Scientist: The target is the YlxR domain-containing protein from Actinomycetes.

Target sequence: MAGPTRTCVGCRSRVPASDLLRFVAVGSEGDLRLQPDPSRRLPGRGAHLHPDPACFAQAERRRAFGRALRLTGVADTGLLAEHIRAVSVPRGTTDDGAVSAPSMSSKVGRPR

Starting minibinder: NHELELQQKRVTRRYQSMERMIERLEKRGYISRKQALELYEILDIMLEKYNSYFDRIAAILEQQ

This is the structural model for those sequences.
């Protein structure tokens, strides 16, 4: 019995809902914000997203968040972005100066 | 339900390809940012309807 599937609003993939972060809009008109709902307990219309900065960026660039939640105004995405950064990759293990990834600031420095 | 999963993946891949096309058209200047956002909205509506369709089929099959 696989659980329900949901669509990631970023990459559009349908995956088990357990792989995705649910979020809802909270607040009132003019003060809307996207609230992460990792326990899936908050009421109202929800939308889902991989807890992955790339999927967040795709959704934000396309303005998909308001559309997915049927919002009539702009919602603050800061709490959602912060939550995703906190859970997507533990960064504490790279403080020793790991250099496995070259600079990504330009293609000139990337070896072929 | 293997057939249903295959059809869902095909629909998803098709919409991802259309999104990449819109992104390319905007980056090359063929369409404006506003036009790109309108096209993304249309794709979102269509994909939501397809996903609702697949969800209904899955629910009906589980009730059998």
């Amino acid at each position: 019995m696989a659980g329900p599937t949901r669509t990631c609003v970023g990459c559009r993939s349908r995956v088990p809902a357990s792989d995705l972060l649910r979020f809802v809009a909270v607040g009132s008109e003019g003060d809307l914000r996207l609230q992460p709902d990792p326990s899936r307990r908050l009421p109202g219309r929800g939308a889902h997203l991989h807890p992955d900065p790339a999927c967040f960026a795709q959704a934000e660039r396309r303005r998909a968040f308001g559309r997915a939640l049927r919002l009539t105004g702009v919602a603050d995405t800061g709490l959602l972005a912060e939550h995703i950064r906190a859970v997507s990759v533990p960064r504490g293990t790279t403080d020793d100066g790991a250099v496995s990834a070259p600079s990504m600031s330009s293609k000139v420095g990337r070896p072929r | 339900n293997h057939e249903l999963e295959l059809q869902q993946k095909r629909v998803t891949r098709r919409y991802q390809s259309m999104e990449r096309m819109i992104e390319r058209l905007e980056k090359r200047g063929y369409i404006s940012r506003k036009q790109a956002l309108e096209l993304y909205e249309i794709l979102d509506i269509m994909l939501e309807k397809y996903n609702s369709y697949f969800d209904r089929i899955a629910a009906i099959l589980e009730q059998q």

Colleague: Every structure and every effect on binding here is computed by a model rather than measured.

Scientist: The first substitution in the binder is I45Q, on helix 2, where isoleucine only grazes target R67. What happens?

Colleague: Computed binding stays about level, so the start remains the running best. Glutamine makes no lasting target contact, which suggests that the original touch contributes little.

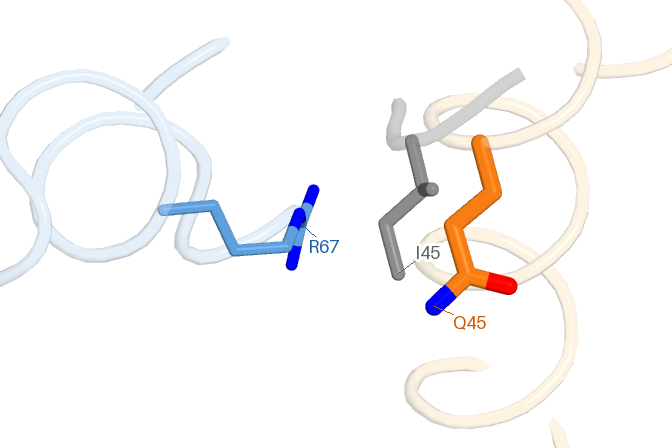
Binder I45Q near target R67, with the old side chain gray, the new one orange and target residues blue. Only one of the repeated predictions is pictured each time, with dashes for its possible hydrogen bonds; the discussion ignores those that don't recur across predictions.

Scientist: What about R33K with E41D, both on helix 2? Binder R33 rests against target R61 and hydrogen-bonds to its backbone, close to the like charge of target R63. Binder E41 lies against target R67.

Colleague: The pair is expected to reduce affinity and is dropped. The model cannot place this binder reliably. Both substitutions keep the charge while shortening the side chain, so reach may matter, but neither is isolated.

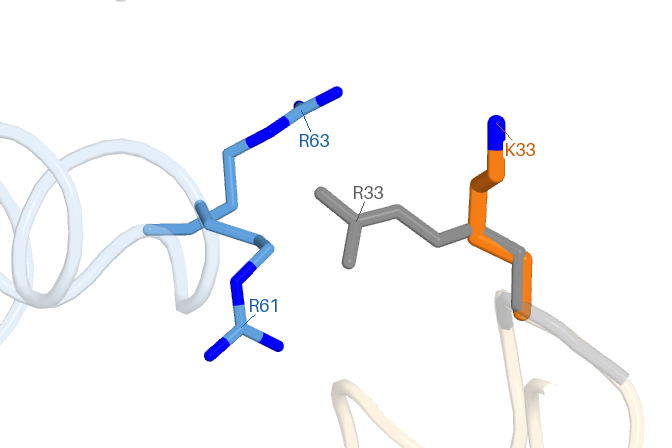
Binder R33K, overlaid on the earlier design's pose, with target R61 and R63.

Scientist: Suppose R33K comes with Q8D and Q16V on helix 1. Binder Q8 brushes target R14, while binder Q16 hydrogen-bonds to target S13 and the backbone of target C11.

Colleague: Computed binding goes down sharply, and no dependable arrangement emerges. Valine's side chain cannot make glutamine's hydrogen bonds, though any of the three substitutions could contribute.

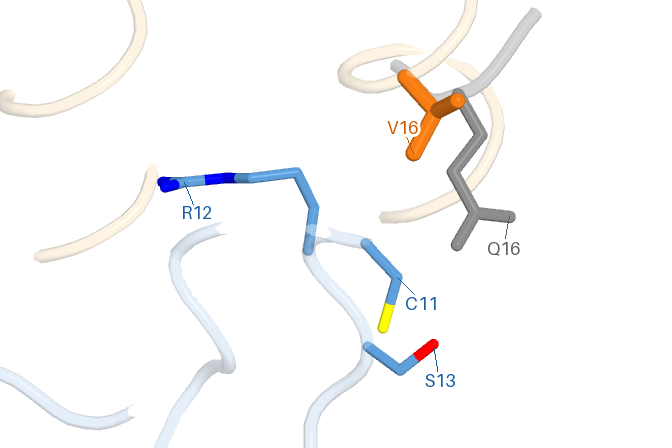
Binder Q16V beside target C11, R12 and S13.

Scientist: And Q8S, Q16K and R33N, at those same positions?

Colleague: This design is predicted to bind more weakly than the running best. Its placement is uncertain. Disturbing the hydrogen bonds to both target backbone sites, C11 and R61, is one possible cause.

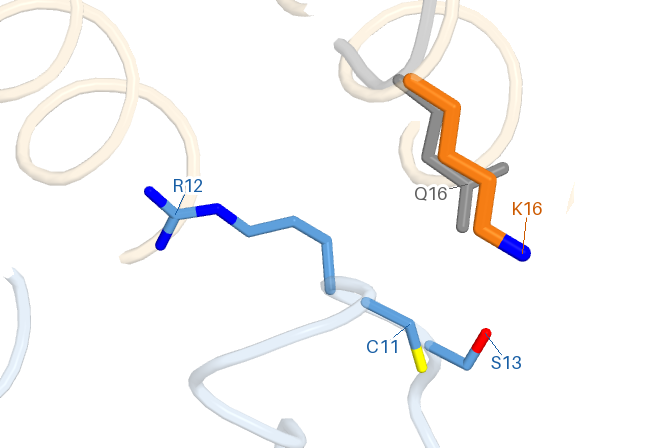
Binder Q16K, superimposed on the earlier design's pose, with target C11, R12 and S13.

Scientist: What does Q16V do alone, replacing the glutamine that bonds to target C11 and S13?

Colleague: The design is far less likely to bind, by the model, so this substitution is enough for a large loss. There are no trustworthy new contacts to inspect, but a short, branched hydrocarbon probably leaves those polar groups without a partner.

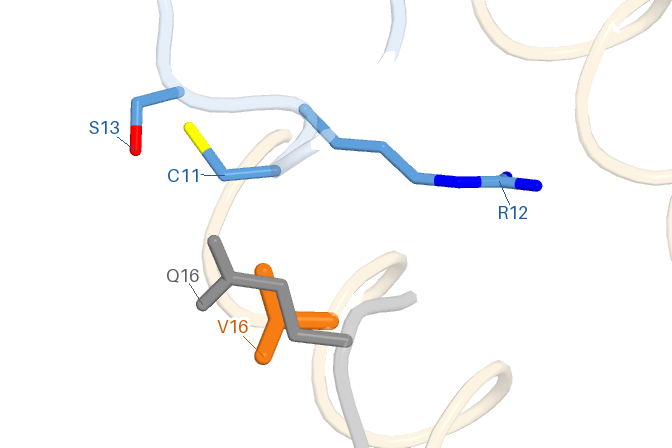
Binder Q16V with target C11, R12 and S13.

Scientist: On helix 2, binder N51 hydrogen-bonds to target T7 and R14 and lies against that arginine. How does N51D fare?

Colleague: It is expected to reduce affinity greatly, and the model finds no convincing pose. An acid beside arginine looks attractive, but aspartate lacks the amide's hydrogen-bond donor and is costlier to pull out of water. This spot may prefer a neutral side chain.

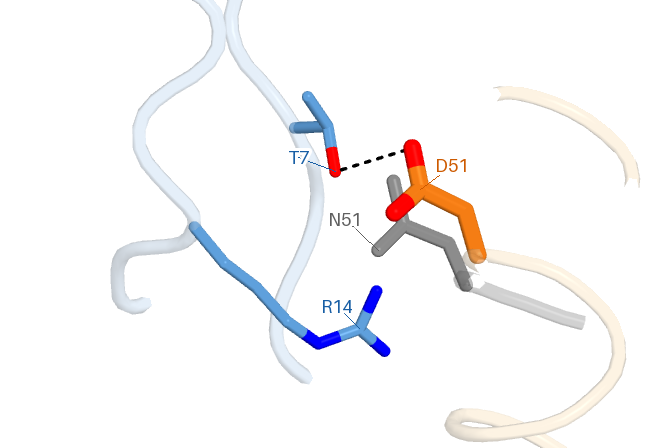
Binder N51D next to target T7 and R14.

Scientist: Next is E23D with E41A. Binder E23, on helix 1, rests on target R61 and forms a salt bridge with it, while binder E41 leans on target R67.

Colleague: Computed binding goes up, making this the running best. Binder D23 bridges both target R61 and R62, and alanine just skims target R67. The shorter acid may sit better between the two arginines, although the gain belongs to the pair of substitutions.

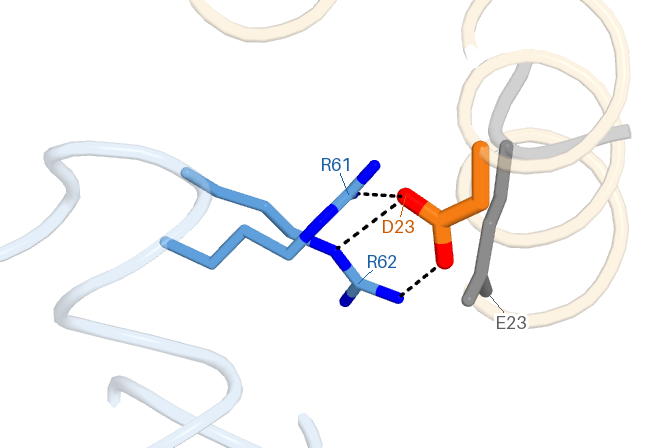
Binder E23D with target R61 and R62.

Scientist: From there, consider E19Q, L37I and D44E. Binder E19 forms salt bridges with target R12 and R62, binder L37 nestles against target R62 and R63, and binder D44 bridges target R12 and R67.

Colleague: The design is predicted to bind much more weakly, with no reliable pose. Removing a charge, moving a branch point and lengthening an acid could each upset the fit among these arginines.

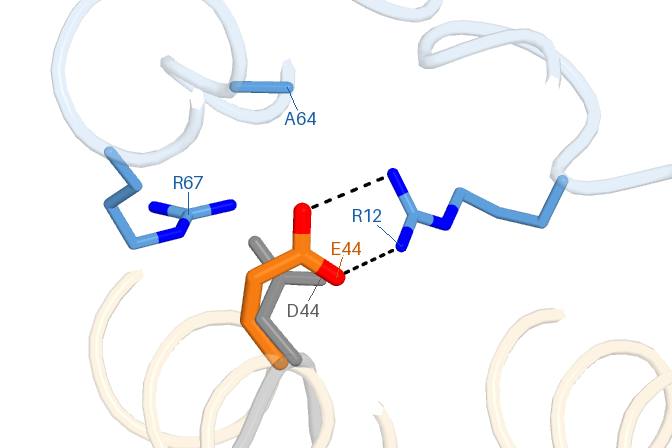
Binder D44E near target R12, A64 and R67.

Scientist: How about T12R, Y40E and L47F? Binder T12 and L47 both touch target R12. Binder Y40 hydrogen-bonds to target R61 and lies against target R62.

Colleague: Predicted affinity falls steeply, and the binder's position is unresolved. Plausible causes include added positive charge near target R12, loss of the tyrosine ring and crowding by phenylalanine, but their effects cannot be separated.

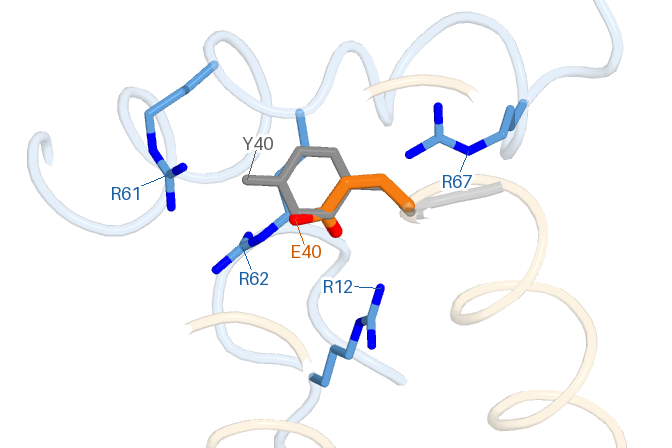
Binder Y40E among target R12, R61, R62 and R67.

Scientist: In the running best, binder Q16 hydrogen-bonds to the backbone of target C11. What does Q16E give?

Colleague: A large drop in computed binding, without a settled pose. Glutamate has nearly the same shape but cannot donate a hydrogen bond. Together with the valine result, that suggests the target backbone needs a well-placed donor here.

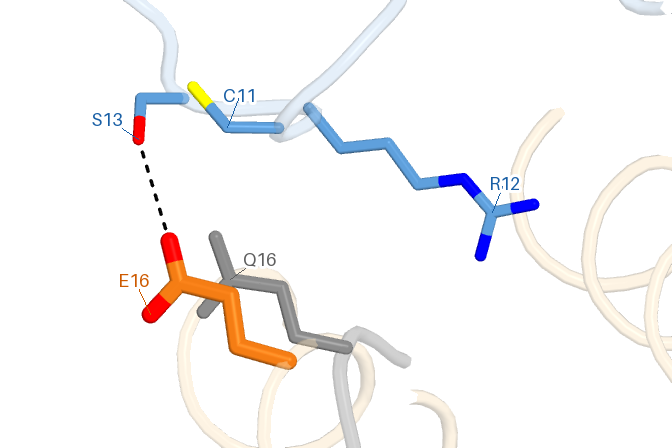
Binder Q16E alongside target C11, R12 and S13.

Scientist: And E19D, shortening the helix 1 acid that bridges target R12 and R62?

Colleague: By the model, that design is less likely to bind. Aspartate keeps both salt bridges, but binder D23 loses its own to target R62. The shorter side chain may draw that shared arginine away from its other partner.

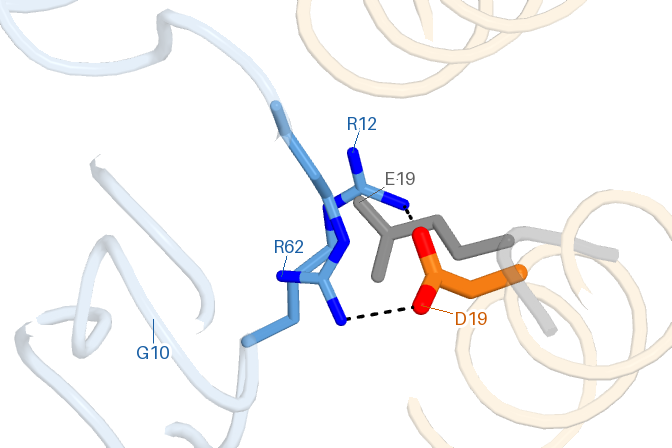
Binder E19D with target G10, R12 and R62.

Scientist: Take D23I with D44Q. Binder D23 pairs with target R61 and R62, and binder D44 with target R12 and R67.

Colleague: Together they are expected to reduce affinity severely. The model offers no dependable complex. Neither replacement can form a salt bridge, so lost charge pairing is the likely reason, with each position's share unknown.

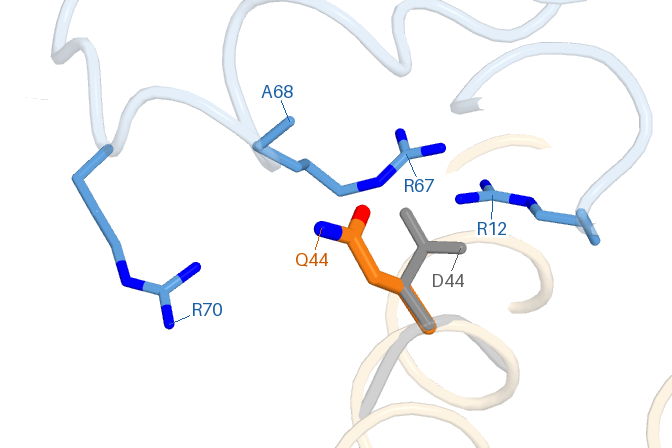
Binder D44Q, laid over the earlier design's pose, with target R12, R67, A68 and R70.

Scientist: What if Y40M alone replaces the tyrosine that bonds to target R61 and rests on target R62?

Colleague: Computed binding goes down a long way. Methionine still meets target R62, but the hydrogen bond is gone. Target R62 also trades its salt bridge with binder D23 for one with binder D44. Tyrosine may help hold these arginines in position.

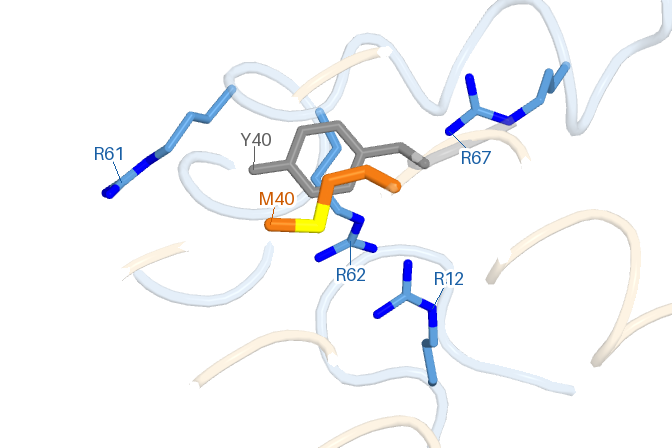
Binder Y40M amid target R12, R61, R62 and R67.

Scientist: In the running best, binder N51 simply lies against target R14. What comes of N51F?

Colleague: Predicted affinity is about the same, so asparagine stays. Phenylalanine also rests on target R14, and binder Q8 gains a hydrogen bond to that arginine. This fits a position that accepts neutral side chains of quite different sizes.

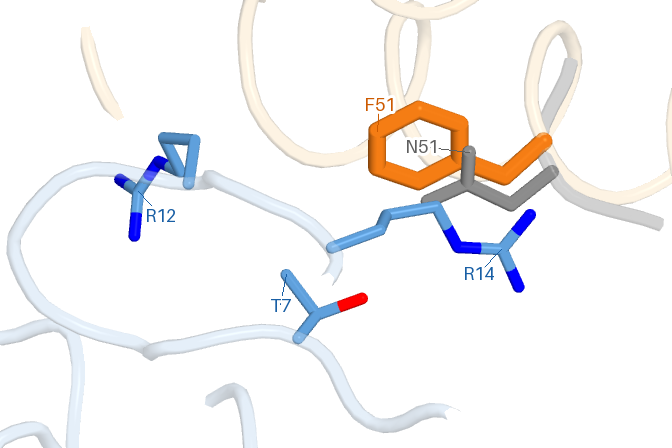
Binder N51F near target T7, R12 and R14.

Scientist: And R33Y? Binder R33 still bonds to the backbone of target R61, near the positive charge of target R63.

Colleague: The design is about as likely to bind, by the model, and is not carried forward. Tyrosine keeps the backbone hydrogen bond and removes the like-charge pairing, suggesting that the repulsion costs little.

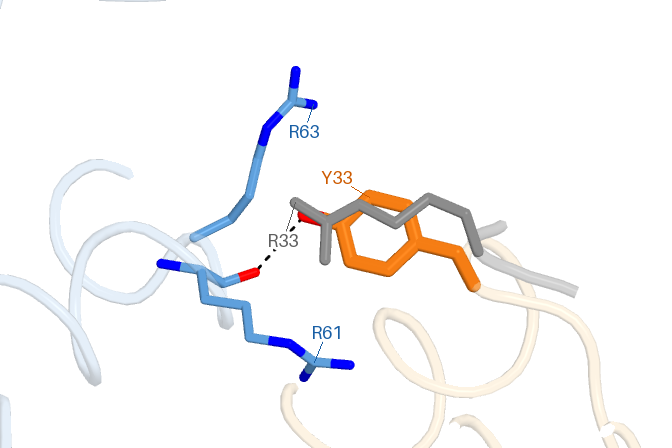
Binder R33Y beside target R61 and R63.

Scientist: Binder T12, on helix 1, sits against target R12. What does T12I do?

Colleague: It is expected to enhance affinity, and this design becomes the running best. Isoleucine contacts both target R12 and R14. Arginine has a hydrocarbon stem beneath its charged tip, which a larger nonpolar side chain probably covers better.

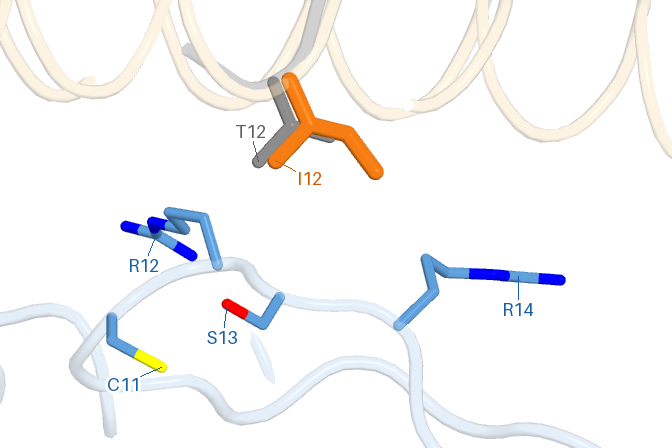
Binder T12I with target C11, R12, S13 and R14.

Scientist: On that background, consider Y15F, E19S and E48D. Binder Y15 has no persistent target contact, binder E19 bridges target R12 and R62, and binder E48 bridges target R70.

Colleague: This design is predicted to bind more tightly and takes over as the running best. Binder F15 and D48 make no stable target contact, binder S19 only grazes target R62, and binder I12 loses its contact with target R12. With salt bridges disappearing, the contacts do not explain the gain.

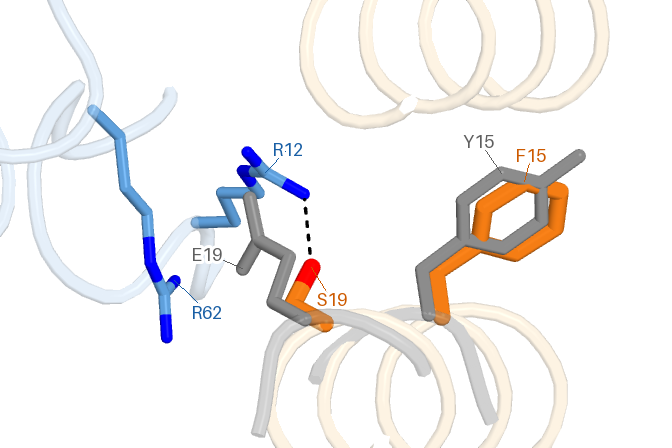
Binder E19S and Y15F with target R12 and R62.

Scientist: What about Q8R, E26L and Y40W? Binder Q8 lightly touches target R14, binder E26 forms a salt bridge with target R61, and binder Y40 still engages target R61 and R62.

Colleague: Computed binding goes down, so the running best stands. Binder R8 presses against the like-charged target R14, and leucine loses hold of target R61. Tryptophan rests on target R62 without tyrosine's hydrogen bond, and binder D23 loses its bridge to that arginine. Any of these could contribute.

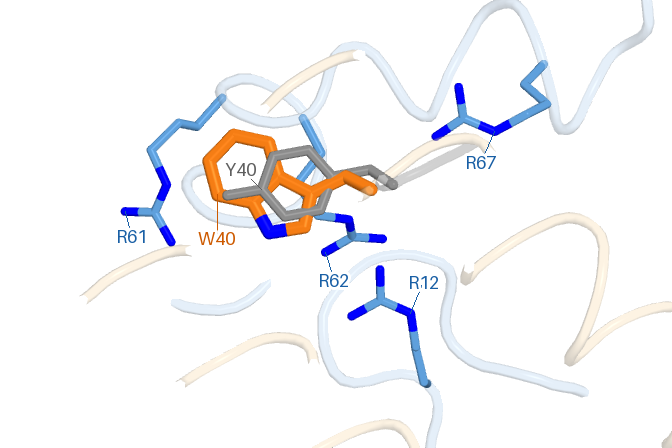
Binder Y40W among target R12, R61, R62 and R67.

Scientist: Which design is best overall?

Colleague: The one carrying T12I, Y15F, E19S, E23D, E41A and E48D. It is predicted to bind far more tightly than the start, and the model is confident in its interface.

Final sequence: NHELELQQKRVIRRFQSMSRMIDRLEKRGYISRKQALELYAILDIMLDKYNSYFDRIAAILEQQ

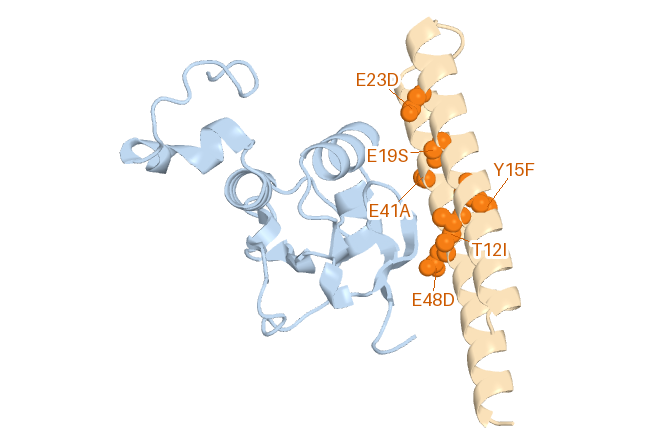
The whole final complex, with the target pale blue, the binder pale orange and side chains that differ from the start as orange spheres.

Scientist: So what does this target want from a binder?

Colleague: The predictions favor well-placed acids and nonpolar surfaces against its many arginines. In the final design, binder D23 pairs with target R61 and R62, binder E26 with target R61, binder D44 with target R12 and R67, and binder D55 with target R14. The binder's I12, L37, A41 and L47 supply nonpolar contact.

They also favor specific hydrogen bonds: glutamine at binder position 16 for target C11 and S13, and tyrosine at 40 for target R61. Arginine or tyrosine at binder position 33 can reach the backbone of target R61, while asparagine or phenylalanine at 51 can lie against target R14.

They argue against valine or glutamate at binder position 16, methionine at 40, aspartate at 19 or 51, and removing the acids at 23 and 44 together. Even on this positive surface, where an acid sits appears to matter more for computed binding than how many the binder carries.